User: The target is a glutaredoxin family protein from Nocardiopsaceae: MRIPEFVERDQEHRIILVGKADCHLCAEARDVVTRVATQLNLAWTERDLADCSQEERDEYWDKIPVTFVDGAVHDFWRVDERRLRAALGVDTT

The starting binder is a nanobody: QVQLVESGGGLVQAGGSLRLSCAASGFTFSDNPMGWYRQAPGKQRELVAAIYGGGSYYYADFVEGRFTISRGNAKNTVYLQMNSLSVEDTAVYYCATSFRDAGGELKRYWGQGTQVTVSS

Predicted structure:
């Protein structure tokens, strides 16, 4: 998987969610990301698919929401809270 | 198995309209993303439009407000209403979606395509 340009340029946010505002799966993933990031006091951001390059849109349109953690793809469509915490380096026991 | 069958293509004069349909089977059509691509002779396939659960839409810039994607979940069908067609819209139009395979990887699935030909 090629690292998207928007990921390479954003070093302030440990979690990046790519999606659309009125998407059911995106809303569910956003809820999980918001909860985890708030609990861990971590910066995160969301990017609309339409703001990605044409190549990025072709790659990701059917995979949103895409969750990136520390510049790497974490998951497509859904986010599991336990797996997200593990990817961020936090003990989930 | 997942099957996508496009219909509604044909020959139309510039300025005209067509409505494409994509009948989906082999899965419950509710939250899967559905999209339309097109491929003109000698060109790469390009994404035209996509529709998501919850009503979100994506349209490529070249659509310029002329096309509308919609879906009928009860009929397991996605539609592309194409208005104000020009010769540049001549292409084979494909329906697409994605599923996770047995290994957990998302794989893209395609229909057979339907020809749209716009004459000047």
């Amino acid at each position: 998987m090629r690292i998207p340009e928007f990921v390479e340029r954003d070093q302030e946010h440990r979690i990046i969610l790519v999606g659309k505002a009125d998407c059911h799966l995106c809303a569910e993933a956003r809820d999980v990301v918001t909860r985890v990031a708030t609990q861990l006091n971590l910066a995160w951001t969301e990017r609309d698919l339409a703001d990605c390059s044409q190549e990025e849109r072709d790659e990701y349109w059917d995979k949103i929401p895409v969750t990136f953690v520390d510049g790497a793809v974490h998951d497509f469509w859904r986010v599991d809270e336990r797996r997200l915490r593990a990817a961020l380096g936090v003990d989930t026991t | 198995q997942v099957q996508l069958v496009e219909s509604g293509g044909g020959l139309v004069q510039a300025g005209g309209s067509l409505r494409l349909s994509c009948a989906a089977s082999g899965f419950t059509f509710s939250d899967n993303p559905m999209g339309w691509y097109r491929q003109a002779p000698g060109k790469q396939r390009e994404l035209v439009a996509a529709i998501y659960g919850g009503g979100s839409y994506y349209y490529a810039d070249f659509v310029e407000g002329r096309f509308t994607i919609s879906r009928g979940n009860a009929k397991n069908t996605v539609y592309l209403q194409m208005n104000s067609l020009s010769v540049e819209d001549t292409a084979v139009y494909y329906c697409a979606t994605s599923f996770r395979d047995a290994g957990g990887e998302l794989k893209r699935y395609w229909g057979q395509g339907t020809q749209v030909t716009v004459s000047s």

Where do they meet?

Advisor: The site centers on target Trp61, which is surrounded by binder Pro33, Tyr37, Leu47, Ala50, Tyr52 and Ala96, numbering each chain sequentially. The binder's CDR2 loop follows target Lys20 to His24, while CDR3 reaches target Asp62, Lys63 and Asp75 to Trp77. All structures and outcomes here are computed, not measured.

User: What does G35N+R100K do?

Advisor: Predicted affinity falls sharply. In the parent sequence, binder Gly35 grazes target Trp61, and Arg100 forms a salt bridge with target Asp75 and a hydrogen bond to the Phe76 backbone. The variant cannot be placed reliably, and neither mutation can be blamed alone.

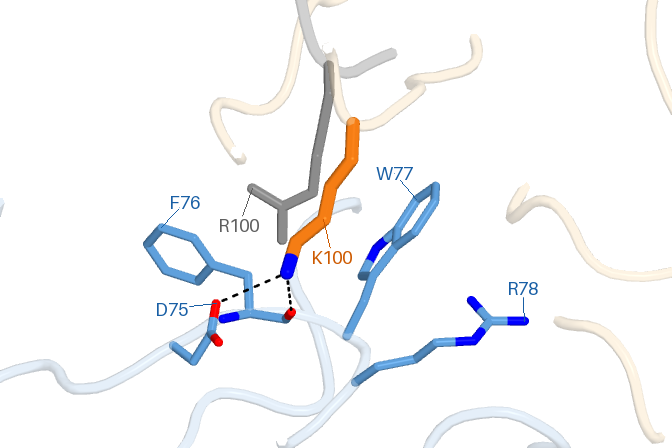
R100K near target Asp75, Phe76 and Trp77, with the old side chain gray, the new one orange and target residues blue. Only one of the repeated predictions is pictured each time, with dashes for its possible hydrogen bonds; the description keeps to bonds found in a majority of the models.

User: And D31I+G54E?

Advisor: The pair is predicted to destabilize the complex greatly. Binder Asp31 lightly contacts target His24 and Leu25, as Gly54 does target Asp22 and His24. Glutamate might repel that aspartate, but no dependable pose shows this.

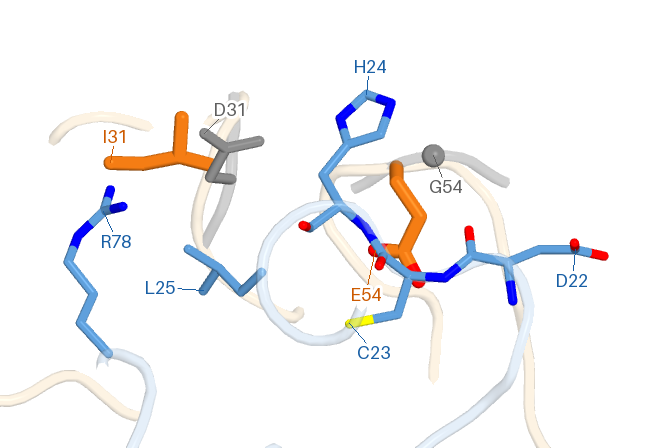
D31I+G54E laid onto the parent sequence's pose, near target Asp22, His24 and Leu25.

User: What about Y58L?

Advisor: Predicted affinity rises. Binder Tyr58 hydrogen-bonds to target Arg57; leucine gives up that bond but keeps the packing and also reaches target Leu49 and Ala50. A branched hydrocarbon probably suits this nonpolar patch better. Binder Ser56 and Tyr57 also gain backbone hydrogen bonds to target Asp22 and Lys20, respectively. Y58L joins the parent sequence.

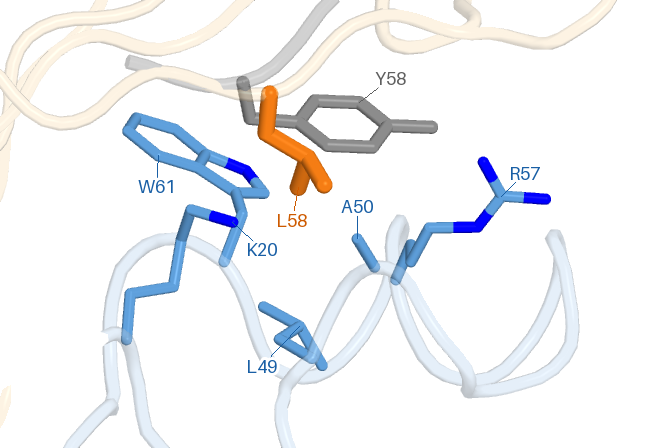
Y58L beside target Leu49, Ala50 and Arg57.

User: How does G54K fare?

Advisor: It is predicted to destabilize the complex. Lysine rests against target His24, which glycine only brushes, but binder Gly53 and Ser56 lose their backbone hydrogen bonds to target His24 and Asp22. A side chain here may distort the loop.

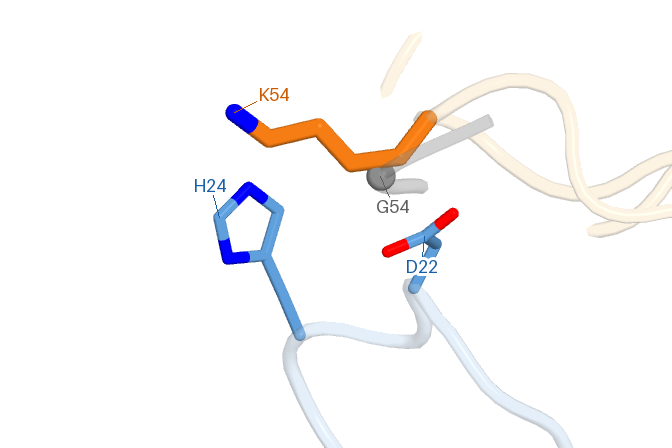
G54K beside target Asp22 and His24.

User: What happens with S56A?

Advisor: This mutation is predicted to stabilize the complex, and it is carried forward. Alanine keeps serine's packing against target Lys20 and Asp22 and the backbone bond to Asp22, while adding contact with target Cys23. Dropping the hydroxyl may allow a closer fit.

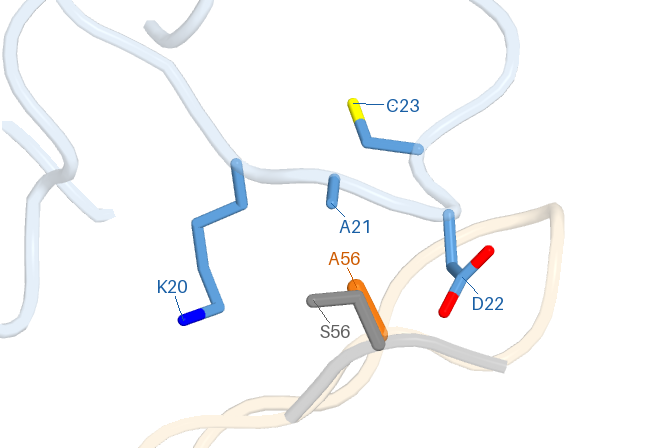
S56A beside target Lys20, Asp22 and Cys23.

User: And R100Y?

Advisor: Predicted affinity hardly moves, so arginine stays. Tyrosine loses the salt bridge to target Asp75, keeps the bond to the Phe76 backbone and lies against Trp77. Aromatic packing may offset the lost charge pair.

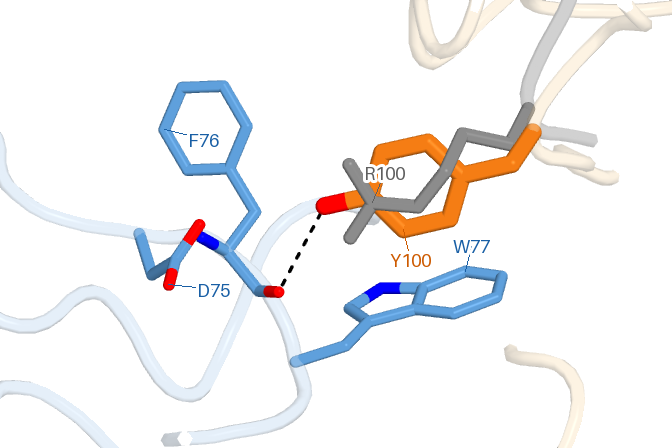
R100Y beside target Asp75, Phe76 and Trp77.

User: What does Y52W do?

Advisor: Predicted stability is about the same, and tyrosine is retained. Both rings contact target Lys20, Trp61 and Ile64 and hydrogen-bond to the Trp61 backbone. The larger indole also reaches target Leu49, without evident benefit.

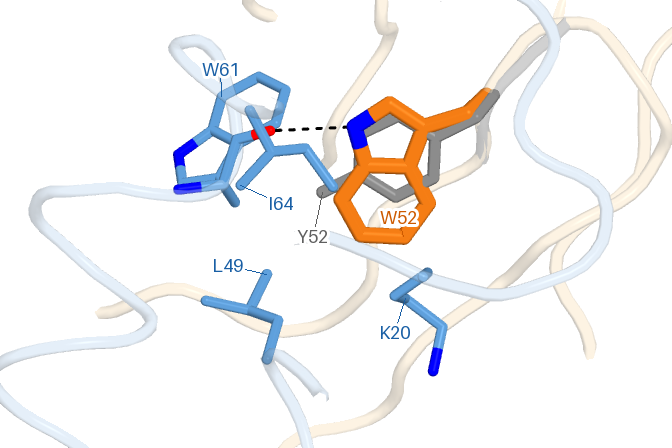
Y52W among target Lys20, Leu49, Trp61 and Ile64.

User: How does the G55I+R100N trial turn out?

Advisor: Predicted affinity falls steeply. Ile55 loses glycine's backbone bond to target Asp22, and the short, neutral Asn100 loses arginine's links to target Asp75 and Phe76. Binder Tyr52 also lets go of target Trp61. Both loops suffer, so either mutation could be responsible.

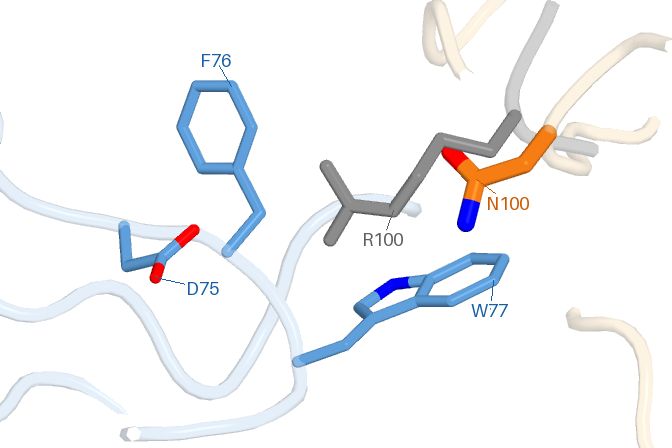
R100N near target Asp75, Phe76 and Trp77.

User: What about R108M?

Advisor: It leaves predicted affinity essentially level and is not adopted. Arginine pairs with target Asp62 and bonds to the backbone of Asp58 and Glu59, but sits near the positive Lys63. Methionine simply packs against target Trp61 and Asp62, so relief from repulsion may balance the lost bonds.

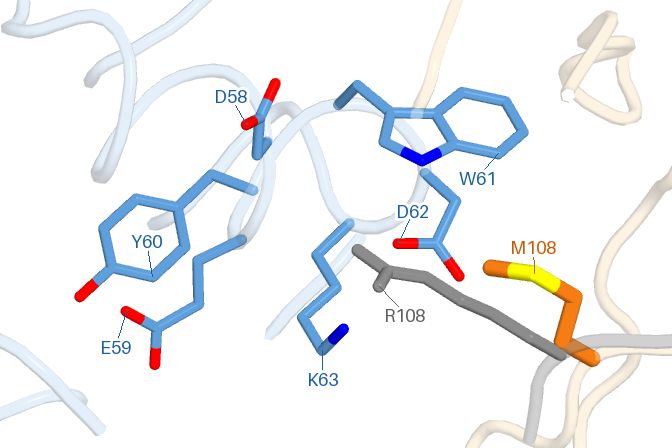
R108M beside target Asp58 through Lys63.

User: And L58W+S98Y?

Advisor: Together they are predicted to destabilize the complex severely. Binder Leu58 sits against target Leu49 and Arg57, and Ser98 hydrogen-bonds to target Asp62. Large rings might crowd either spot, but the variant's placement is too uncertain to tell.

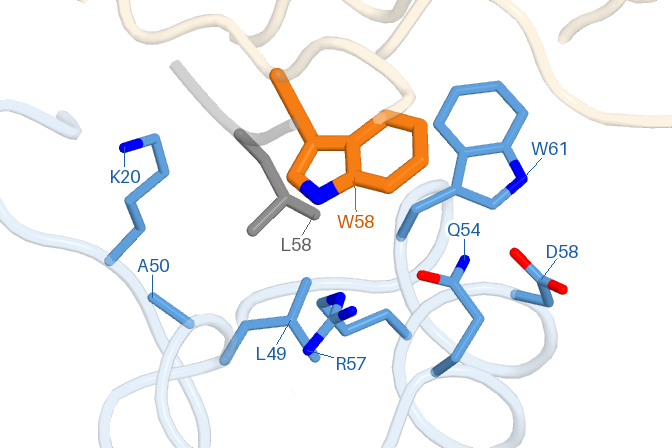
L58W near target Leu49, Arg57 and Trp61.

User: What comes of F29S+F99S?

Advisor: Predicted affinity rises, and both mutations enter the parent sequence. With either side chain, binder position 29 has no consistent target contact and position 99 only skims target Trp77. Binder Arg108 gains packing against target Trp61, but the contacts do little to explain the result or say which serine matters.

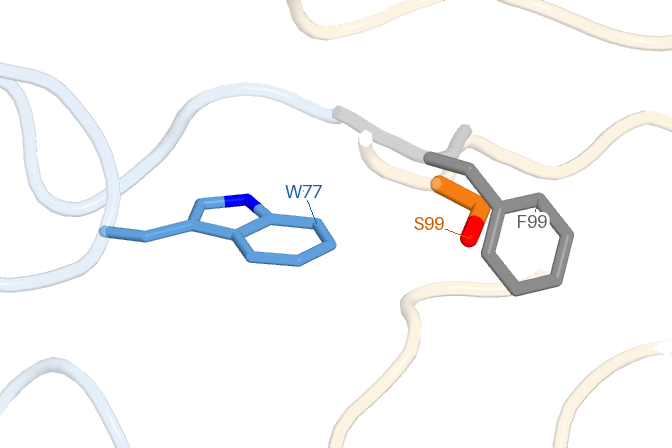
F99S near target Trp77.

User: How about S98K?

Advisor: Predicted affinity drops a long way. Serine packs against target Asp62; lysine adds a salt bridge there and touches target Trp77, but brings its charge near Lys63. Meanwhile, binder Leu106 loses target Lys63, and binder Arg108 loses target Trp61 and the Asp58 backbone.

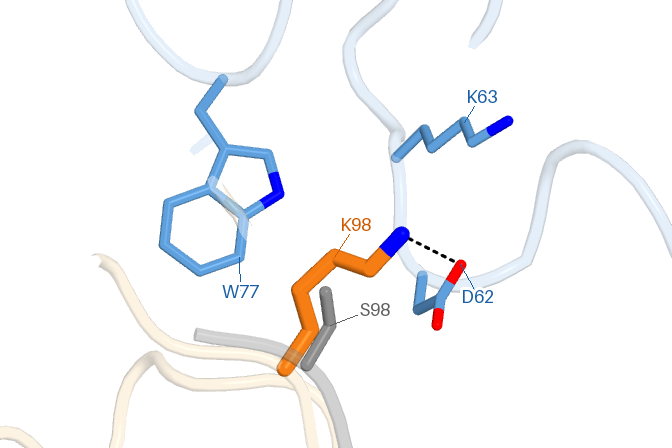
S98K beside target Asp62, Lys63 and Trp77.

User: And S98L?

Advisor: It too is predicted to destabilize the complex strongly. Leucine extends beyond target Asp62 to Lys63 and Trp77, yet binder Leu106 and Arg108 lose the same contacts as with lysine. Since leucine is uncharged, bulk displacing the neighbors is the likelier shared cause.

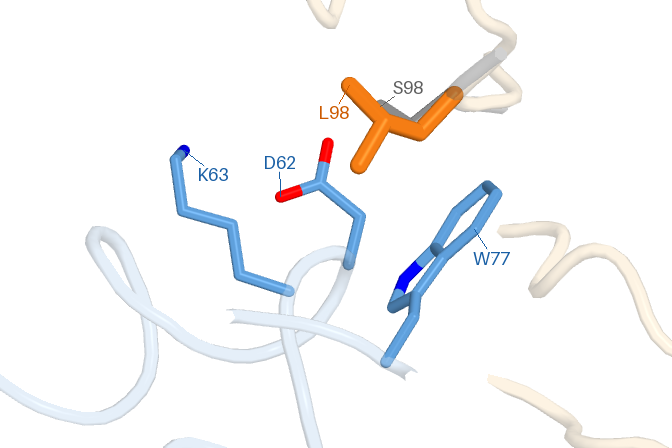
S98L beside target Asp62, Lys63 and Trp77.

User: What does G54N do?

Advisor: Predicted affinity falls sharply. Unlike glycine, asparagine bonds to the target Asp22 backbone and packs against His24. However, binder Asp31 loses its contacts with target His24 and Leu25, and binder Tyr52 loses target Cys23. As with G54K, a local gain seems to unsettle the surrounding fit.

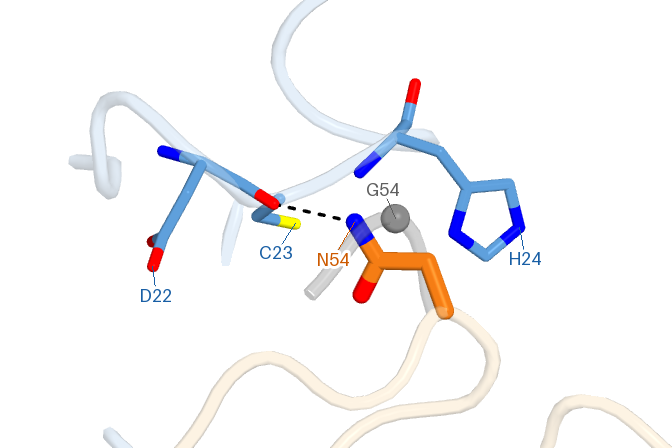
G54N beside target Asp22, Cys23 and His24.

User: What about Y52W+A56S?

Advisor: Predicted stability is little changed, and the parent sequence stands. Tryptophan again adds target Leu49, while serine trades alanine's contact with target Cys23 for another hydrogen bond to the Asp22 backbone. Alanine's earlier advantage does not show in this combination.

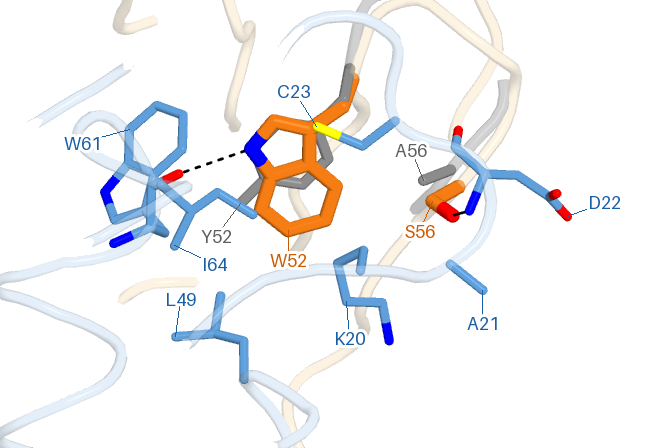
Y52W+A56S near target Asp22, Cys23, Leu49 and Trp61.

User: And Y57I?

Advisor: Predicted affinity holds roughly steady, so tyrosine remains. Either side chain only grazes target Lys20, which suggests a minor role, although binder Tyr52 does lose contact with target Cys23.

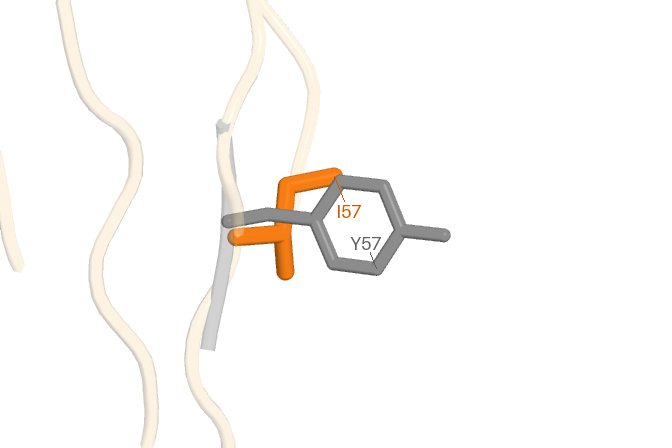
Y57I, with no target residue close enough to draw.

User: How does G35R+L106A fare?

Advisor: A large fall in affinity is predicted, with no trustworthy pose. Arginine may not fit where binder Gly35 borders target Trp61, and alanine probably cannot span target Lys63, Phe76 and Trp77 as Leu106 does. The trial does not separate these possibilities.

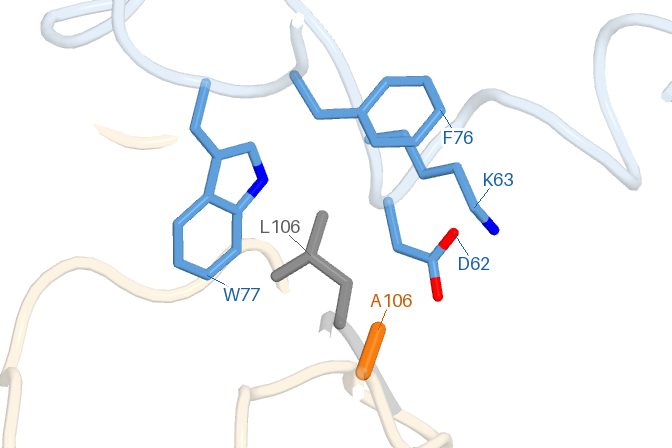
L106A laid onto the parent sequence's pose, near target Lys63, Phe76 and Trp77.

User: What happens with L106F?

Advisor: The complex is predicted to be about as stable, and leucine is kept. Phenylalanine covers the same target residues, Lys63, Phe76 and Trp77, so this patch appears to accept either hydrophobic shape.

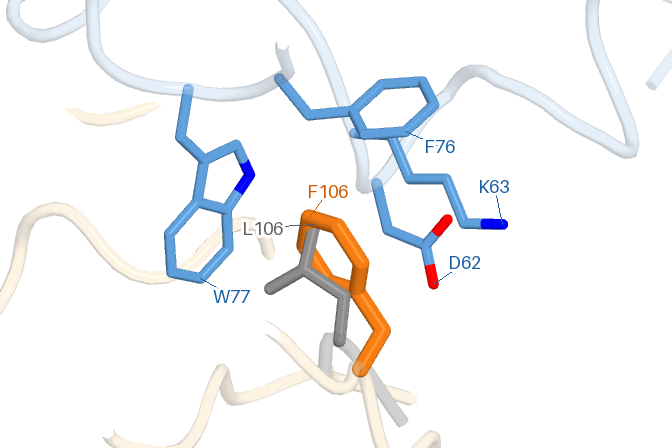
L106F beside target Lys63, Phe76 and Trp77.

User: And G35V+L106M?

Advisor: This pair is predicted to destabilize the complex. Valine makes fuller contact with target Trp61 than glycine does, but binder Ala50 and Ala96 lose theirs. Methionine keeps target Trp77 while losing Lys63 and Phe76. Either disturbance could account for the decline.

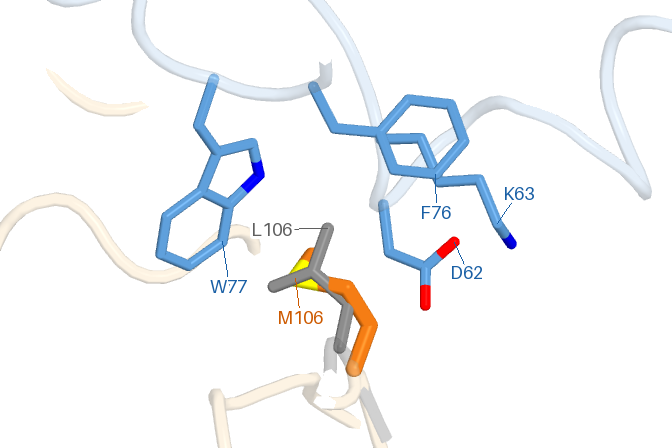
L106M near target Lys63, Phe76 and Trp77.

User: Which design is best overall?

Advisor: It carries F29S+S56A+Y58L+F99S, with a confidently modelled interface and predicted affinity far above the start.

Its sequence is: QVQLVESGGGLVQAGGSLRLSCAASGFTSSDNPMGWYRQAPGKQRELVAAIYGGGAYLYADFVEGRFTISRGNAKNTVYLQMNSLSVEDTAVYYCATSSRDAGGELKRYWGQGTQVTVSS

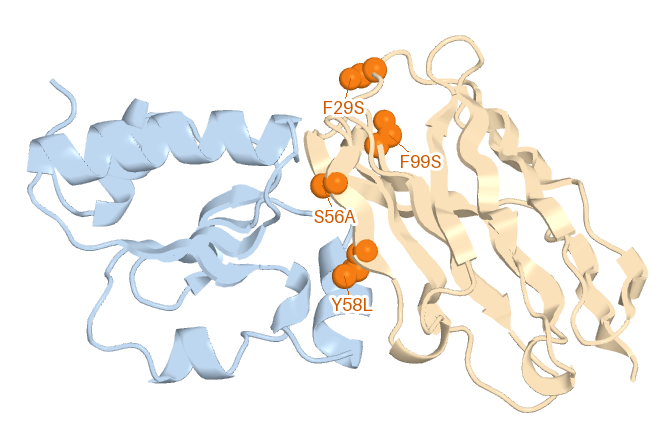
The final complex, with the target pale blue, the binder pale orange and side chains that differ from the start as orange spheres.

User: What does this target want from a binder?

Advisor: The predictions favor an undisturbed pocket around target Trp61, lined by binder Pro33, Tyr37, Leu47, Ala50, Ala96 and an aromatic hydrogen-bond donor at 52. CDR2 holds target Asp22 and His24 through its backbone and does best with small residues: glycines at 53 to 55 and alanine at 56. Leucine at binder 58 suits the patch around target Leu49.

In CDR3, they favor a small residue at 98 and leucine or phenylalanine at 106. Salt bridges appear replaceable by packing, as with tyrosine at 100 or methionine at 108. Serines at binder 29 and 99 are favored as a pair, for unclear reasons.

They argue against adding bulk at binder 54 and 98, and possibly at 35 and 55, which change only alongside other mutations. At such positions, a new contact can come at the cost of those the neighbors already make.